A binder at this site had to cover exposed hydrophobic side chains on a largely helical surface while accommodating the charged and polar groups around them. The target was a resolvase/invertase-type recombinase catalytic domain-containing protein from Phyllobacterium, and the binder was a nanobody.

Target sequence: MESILLMIAIDFHEQARREVERLATARTKLKAAGVECRLIDRRLTTAREIEWRLREELLRCPVRTTQDAATKAVHLRQALKHDETTSEASERSL

Starting nanobody: QVQLQESGGGLVQAGGSLRLSCAASGYSISGLIMAWYRQAPGKEREFVAAINPLGLTTYADSVKGRFTISRDNAKNTVYLQMNSLKPEDTAVYYCAAIRPRRGSYDDYWGQGTQVTVSS

The predicted pose of the binder on its target:
């Protein structure tokens, strides 16, 4: 039962992470084209806050089995790895 | 403390549509994960759909593209729009409210509403 709740939390977090990626990619294209980025920067800030909140909620999600603990850990490792890459690229583009 | 009341179930022909409602009382749903589960006779209760306080949604694979969960915080109500219904969707549908806690969850359940899809 708690395994389904973990999968729900993972899916919500993955959606938020993909939104950050989408907006970061779009910002890079606009910046390269010399287009004003003010609105997309605001949206990206909001998306990063949402991803952080859902990451914290996932971190606190209880797990009862070894399999669920492994599933949670794999997702968080992959999400953290991608987040570092996306954040570094965006910051260096400033 | 949270009381949930489902409504909108009934008999419908295959291919038809139904909209289920889940009215909450005694507590605001705005900060809760709201979900629908279903249980067919002789089967385990299965997840159908969930929506979080931020409006993000997730669905069981068997209902993706046919069912839509939504919430109206002002009415303290959650909905399940069910389109393209199939006989295998026949079940008692339960609304659930999930409150996160440190290291755990509280969950609250309605009594369920019957959905029957005839061929």

All structures and changes in binding came from a computational model, and none was measured. Numbering runs sequentially along each chain and follows no antibody scheme.

In the starting design, the first lead, framework Phe47 lay against target Ile4 and Ile8. CDR2 covered target Ile8 and Phe12 and hydrogen-bonded to Asp11 and Gln15, while Ile98 and Tyr105 of CDR3 met target Leu5.

## Candidate 1: T58N

Once T58N was made, the binder was predicted to grip the target far more loosely than the starting design did. Binder Thr58 had packed against target Ile8, Asp11 and Phe12 and hydrogen-bonded to Asp11; the mutant could not be placed reliably. Asparagine can also hydrogen-bond, so threonine's branched shape and methyl group probably mattered.

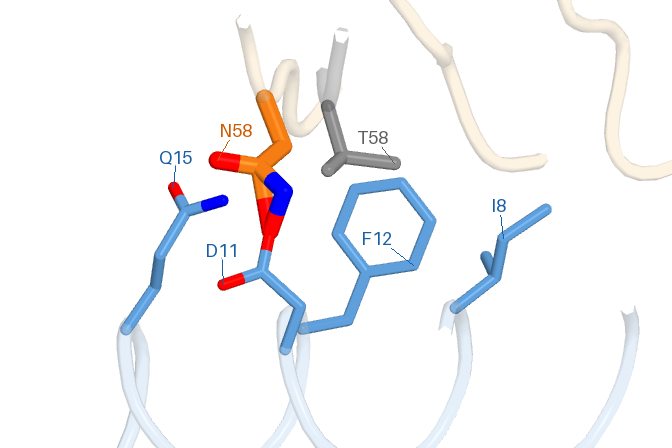
Mutation T58N, with the old side chain gray, the new one orange, and target Ile8, Asp11, Phe12 and Gln15 blue. These views use one predicted model apiece and draw its polar contacts as dashes; the discussion ignores those that don't recur across predictions.

## Candidate 2: A50K/T57D

Placed in the current lead, A50K/T57D seemed unfavorable to predicted binding. Binder Ala50 had touched target Ile8, and the backbone of binder Thr57 had hydrogen-bonded to target Gln15. No dependable complex emerged. A long, charged lysine may have suited Ile8 poorly, but the two mutations were not separated.

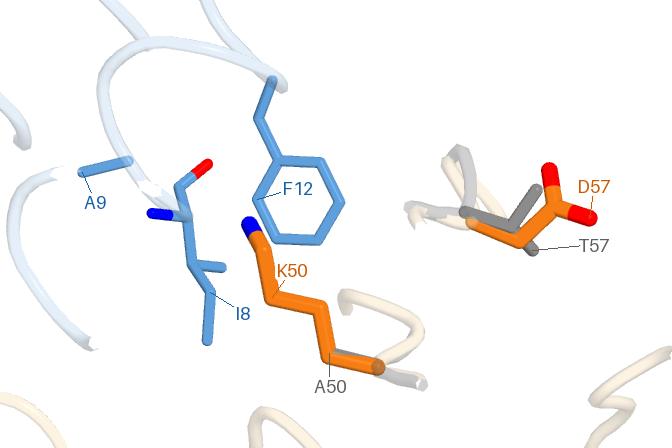
A50K/T57D laid onto the lead's pose, beside target Ile8, Ala9 and Phe12.

## Candidate 3: N52V

Introducing N52V sharply lowered computed binding. Binder Asn52 had rested against target Phe12, and with valine the docking became uncertain. A hydrophobic side chain looks reasonable beside a phenyl ring, so that contact alone did not explain the loss.

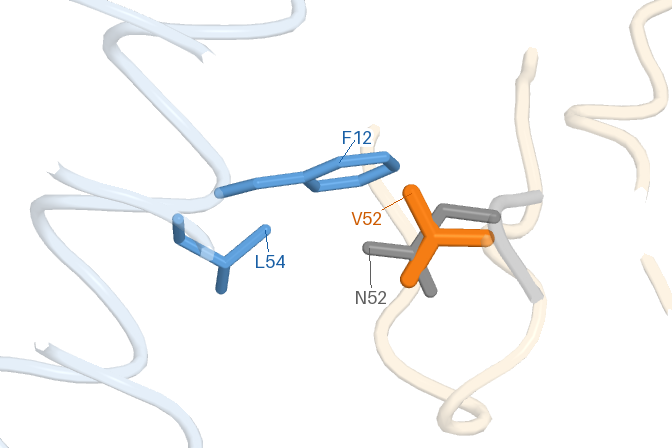
N52V with target Phe12 and Leu54.

## Candidate 4: T58P

Binding was modelled for T58P, which hurt it badly and left no trustworthy pose. Proline lacks both the hydroxyl and the backbone NH of threonine, so it probably forfeited the hydrogen bond to target Asp11, and may have distorted the binder's strand as well.

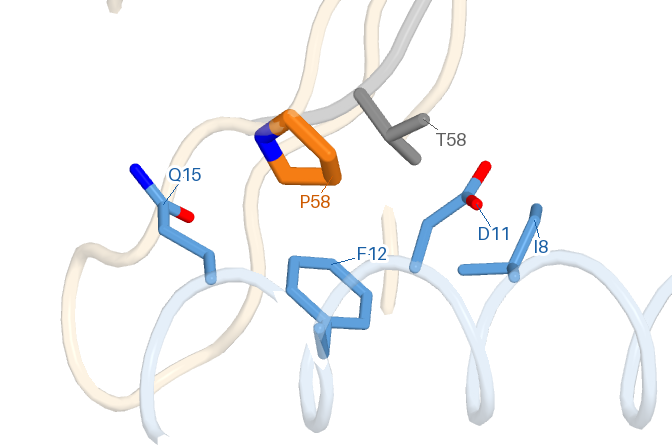
T58P near target Ile8, Asp11, Phe12 and Gln15.

## Candidate 5: N52M

The binder was altered by N52M, and its predicted grip loosened greatly. The asparagine's contact with target Phe12 gave way to an unresolved interface. Methionine is flexible and unbranched, so valine's branching was unlikely to be the whole problem at this position.

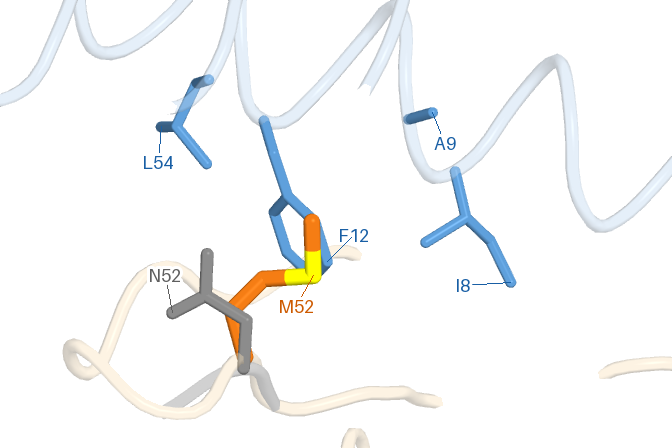
N52M superimposed on the lead's pose, with target Ile8, Ala9, Phe12 and Leu54.

## Candidate 6: A50F

Relative to the current lead, A50F seemed to strongly disfavor complex formation in the model. Alanine's methyl group already reached target Ile8, and the variant found no convincing fit. There was probably no room for a ring, however suitable its hydrophobicity.

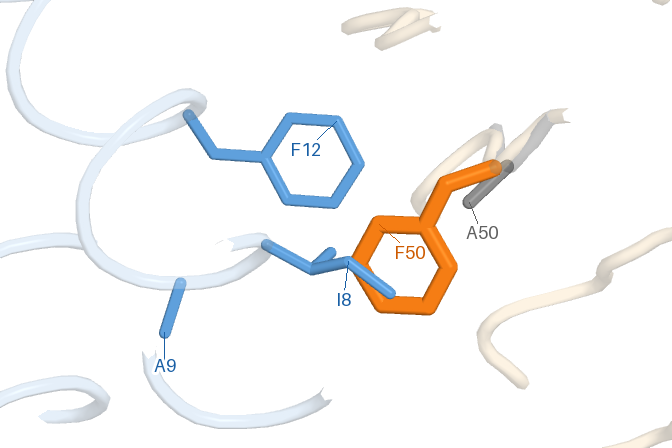
A50F overlaid on the lead's pose, with target Ile8, Ala9 and Phe12.

## Candidate 7: T57E

With T57E made, the binder was expected to hold the target about as tightly as the current lead did. Glu57 kept the hydrogen bond to target Gln15, which came from the binder's backbone and presumably depended little on the side chain. The mutation was not carried forward.

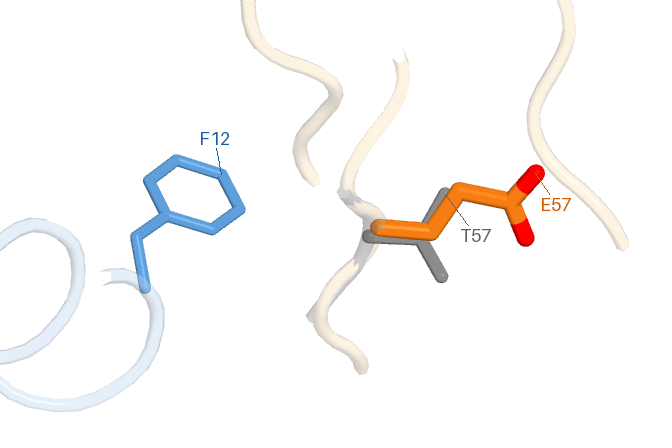
T57E shown with target Phe12.

## Candidate 8: T58P/S104G

In the current lead, T58P/S104G appeared highly unfavorable to modelled binding. Binder Ser104 had only grazed target Pro62, whereas Thr58 had supplied packing and the bond to target Asp11. The variant's placement was uncertain. Proline alone had already caused a large loss, so the glycine's effect could not be read.

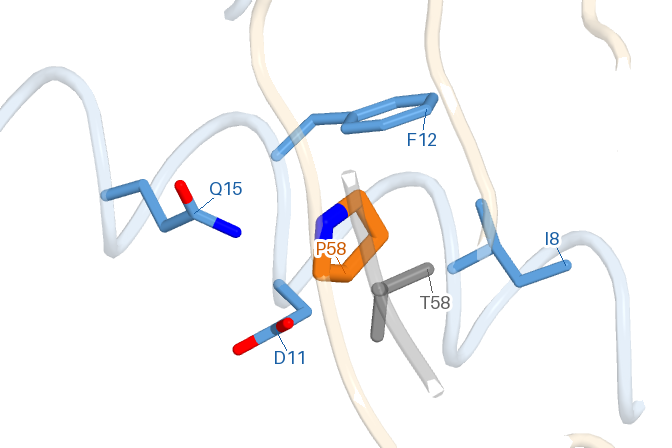
The T58P mutation of this pair, with target Ile8, Asp11, Phe12 and Gln15.

## Candidate 9: L56N

Introducing L56N greatly reduced predicted binding. Binder Leu56 had packed against target Phe12, and no reliable arrangement was found with asparagine. The two side chains are roughly similar in shape, which suggested that the ring needed a nonpolar partner on this side.

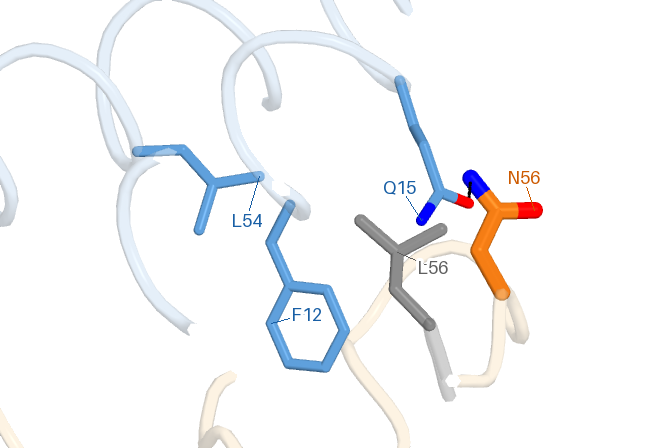
L56N beside target Phe12, Gln15 and Leu54.

## Candidate 10: N52W/Y105F

Binding was computed for N52W/Y105F, which hurt it severely. Binder Asn52 had met target Phe12, and binder Tyr105 had met target Leu5 and Pro62; the new contacts could not be assigned. Earlier losses at position 52 made tryptophan the likelier cause, although removal of the tyrosine hydroxyl was not tested alone.

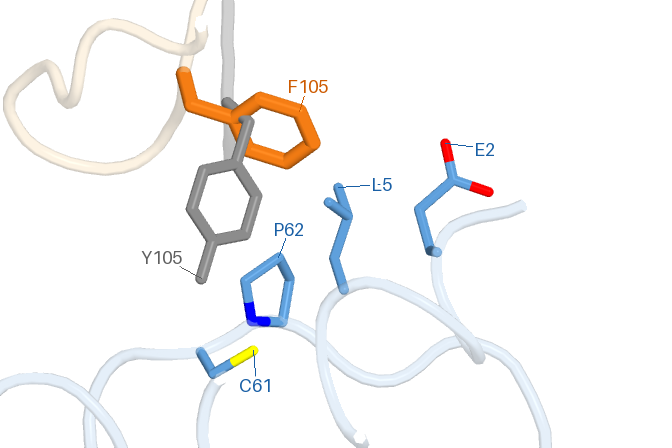
Y105F in the variant laid onto the lead's pose, with target Glu2, Leu5, Cys61 and Pro62.

## Candidate 11: A50R

The binder received A50R, and its modelled grip became far looser. Where alanine had fitted against target Ile8, arginine gave no credible complex. Together with the phenylalanine result, this pointed to bulk as the shared difficulty, perhaps compounded here by burial of a charge.

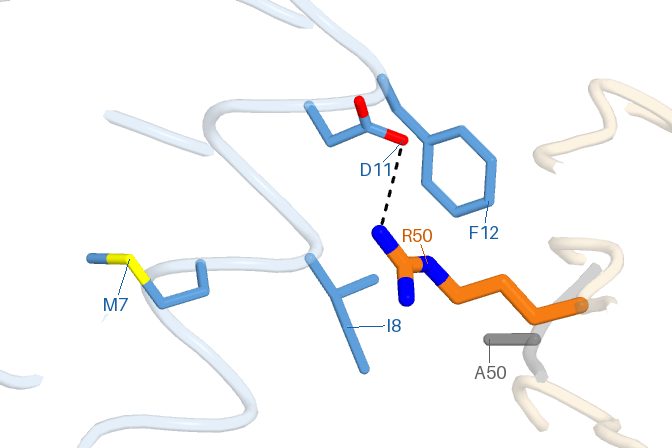
A50R with target Met7, Ile8, Asp11 and Phe12.

## Candidate 12: R102D

Relative to the current lead, R102D was predicted to favor complex formation. Arg102 in CDR3 had made no persistent target contact, while Asp102 just brushed target Arg60. So light a touch suggested an electrostatic gain, with repulsion between two arginines replaced by attraction. This candidate became the current lead.

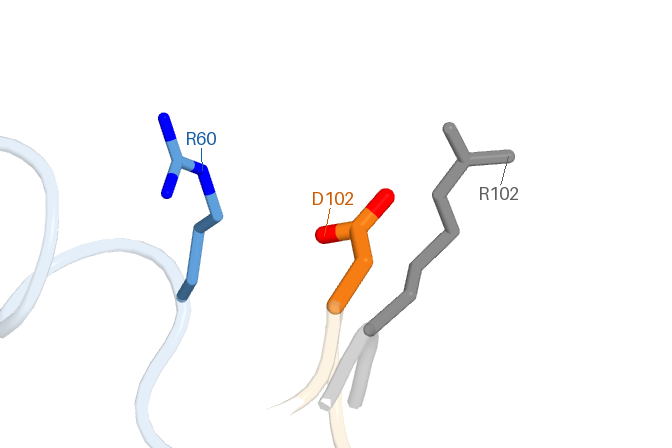
R102D and target Arg60.

## Candidate 13: G103F

Once G103F was added, the binder was predicted to grip more tightly than the current lead. Binder Gly103 had formed a backbone-to-backbone hydrogen bond with target Arg60. Phe103 kept it and also packed against that arginine, while binder Asp102 gained a salt bridge to it. The ring may have steadied the long arginine side chain for pairing. The lead now carried R102D/G103F.

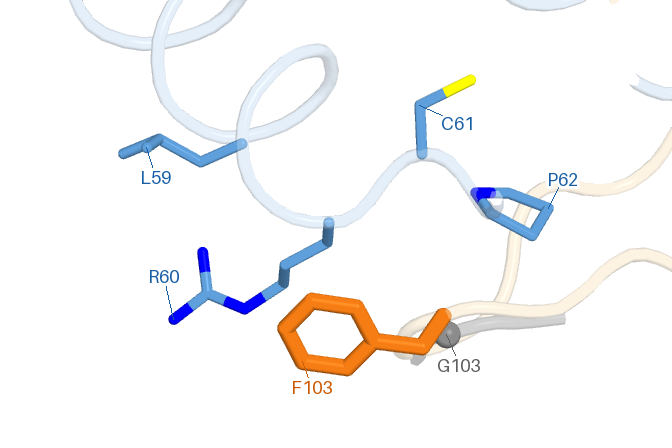
G103F beside target Leu59, Arg60, Cys61 and Pro62.

## Candidate 14: A50F

Placed in this newer lead, A50F seemed very unfavorable to computed binding. Alanine's contact with target Ile8 again gave way to an uncertain pose. The CDR3 mutations apparently could not offset the presumed crowding at binder position 50.

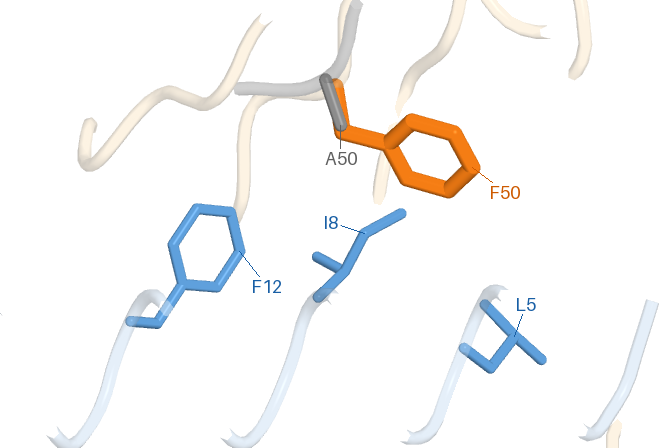
A50F near target Leu5, Ile8 and Phe12.

## Candidate 15: L54Y/P100I

Introducing L54Y/P100I raised predicted binding. In the current lead, binder Leu54 had touched only the target's own Leu54; the larger tyrosine reached target Ile50 and Arg53 too. Binder Pro100 had lacked a steady contact, whereas Ile100 packed against target Leu5, Glu57, Arg60 and Cys61. Binder Ile33 also came against target Phe12.

Both mutations plausibly buried more nonpolar surface, including the aliphatic stems of charged residues, but neither could be credited alone. Both joined the current lead.

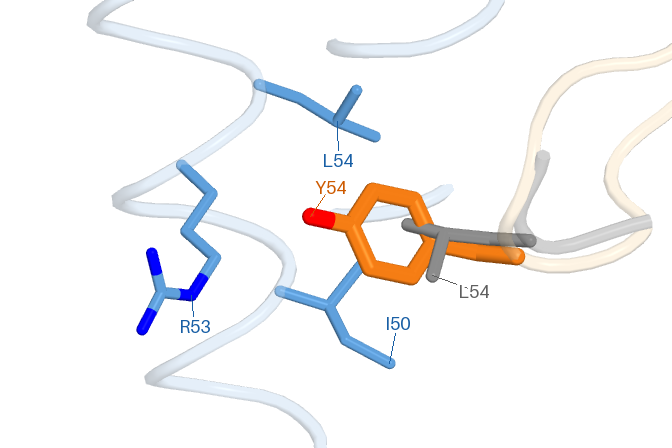
The L54Y mutation with target Ile50, Arg53 and Leu54.

## Candidate 16: I33H/Y105M

Binding was modelled for I33H/Y105M, which hurt it. Binder His33 kept the contact with target Phe12 and added a hydrogen bond to Glu57. However, binder Tyr105 had by now spanned target Met1, Glu2, Leu5 and Pro62, and methionine retained only Leu5.

Elsewhere in CDR3, Ile100 lost target Leu5, and both the Asp102 salt bridge and the Phe103 backbone bond to target Arg60 disappeared. The tyrosine may have braced the loop, though either mutation could have been responsible.

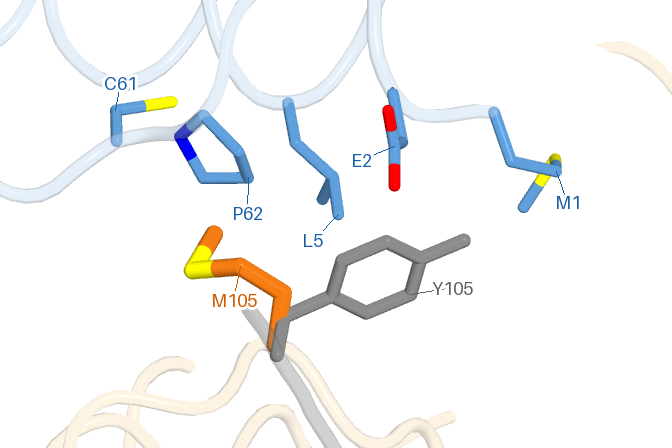
Y105M with target Met1, Glu2, Leu5, Cys61 and Pro62.

## Candidate 17: N52Y

The binder was changed by N52Y, which greatly loosened its predicted grip. Tyr52 kept asparagine's contact with target Phe12, reached target Leu54 and hydrogen-bonded to target Glu57. These added contacts did not explain the loss; fitting the ring may have imposed strain.

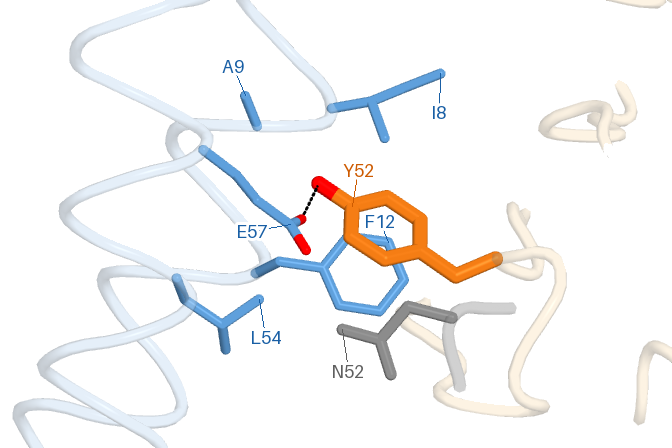
N52Y among target Ile8, Ala9, Phe12, Leu54 and Glu57.

## Candidate 18: N52L

Against the current lead, N52L seemed to strongly disfavor the modelled complex. Asparagine had sat against target Phe12, but the leucine variant could not be docked with confidence. Leucine is only modestly larger, which suggested that the polar amide itself mattered, perhaps in shaping CDR2.

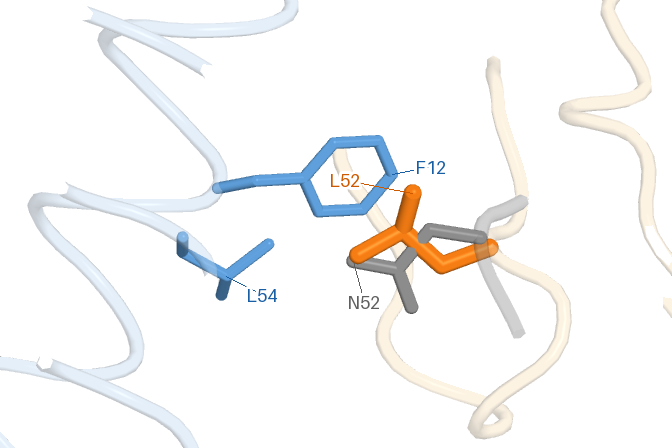
N52L beside target Phe12 and Leu54.

## Candidate 19: N52Y/R101G

With N52Y/R101G made, the binder was expected to grip far more loosely than the current lead. Binder Asn52 had packed against target Phe12, while binder Arg101 had only skimmed target Arg60, and the variant had no well-defined pose. Tyrosine alone had produced a large loss, and the glycine did not rescue it.

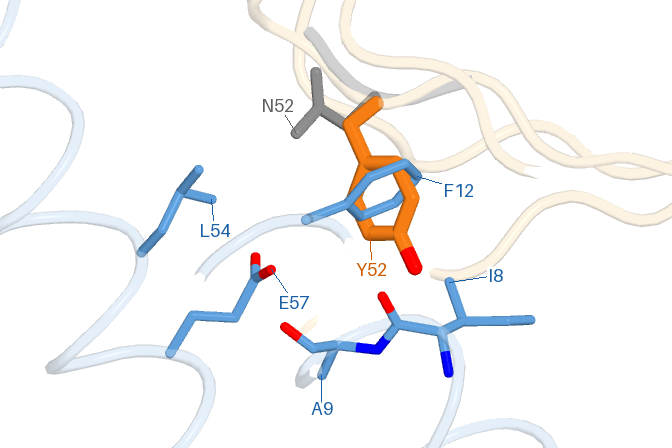
N52Y in the variant laid onto the lead's pose, with target Ile8, Ala9, Phe12, Leu54 and Glu57.

## The resulting design

The best design overall was candidate 15, carrying L54Y/P100I/R102D/G103F. It was predicted to bind far better than the start, and its interface was modelled with confidence.

Final nanobody: QVQLQESGGGLVQAGGSLRLSCAASGYSISGLIMAWYRQAPGKEREFVAAINPYGLTTYADSVKGRFTISRDNAKNTVYLQMNSLKPEDTAVYYCAAIRIRDFSYDDYWGQGTQVTVSS

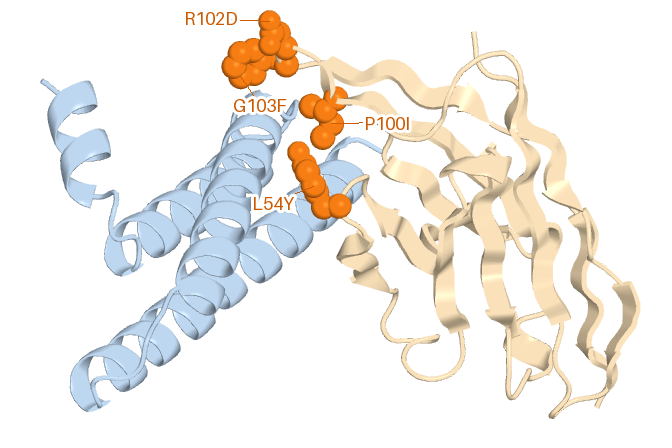
The whole final complex, with the target pale blue, the binder pale orange and the side chains that differ from the start as orange spheres.

The predictions favored a closely fitted CDR2 over target Ile8, Asp11 and Phe12: a tiny Ala50, a compact polar Asn52, a hydrophobic Leu56, and a Thr58 that both packed and hydrogen-bonded. Binder position 57 worked through its backbone and tolerated glutamate. Framework Phe47 covered target Ile4 and Ile8, and framework Tyr37 and Trp109 met target Met1, though these were never varied.

Around that core, the predictions favored an acid at binder position 102 and an aromatic ring at 103, both engaging target Arg60. They also favored tyrosine at 54 together with isoleucine at 100, and keeping the binder's Ile33 and Tyr105 as a pair. They argued against bulk at 50, asparagine at 56, asparagine or proline at 58, and hydrophobic or aromatic replacements at 52, even one that made more contacts.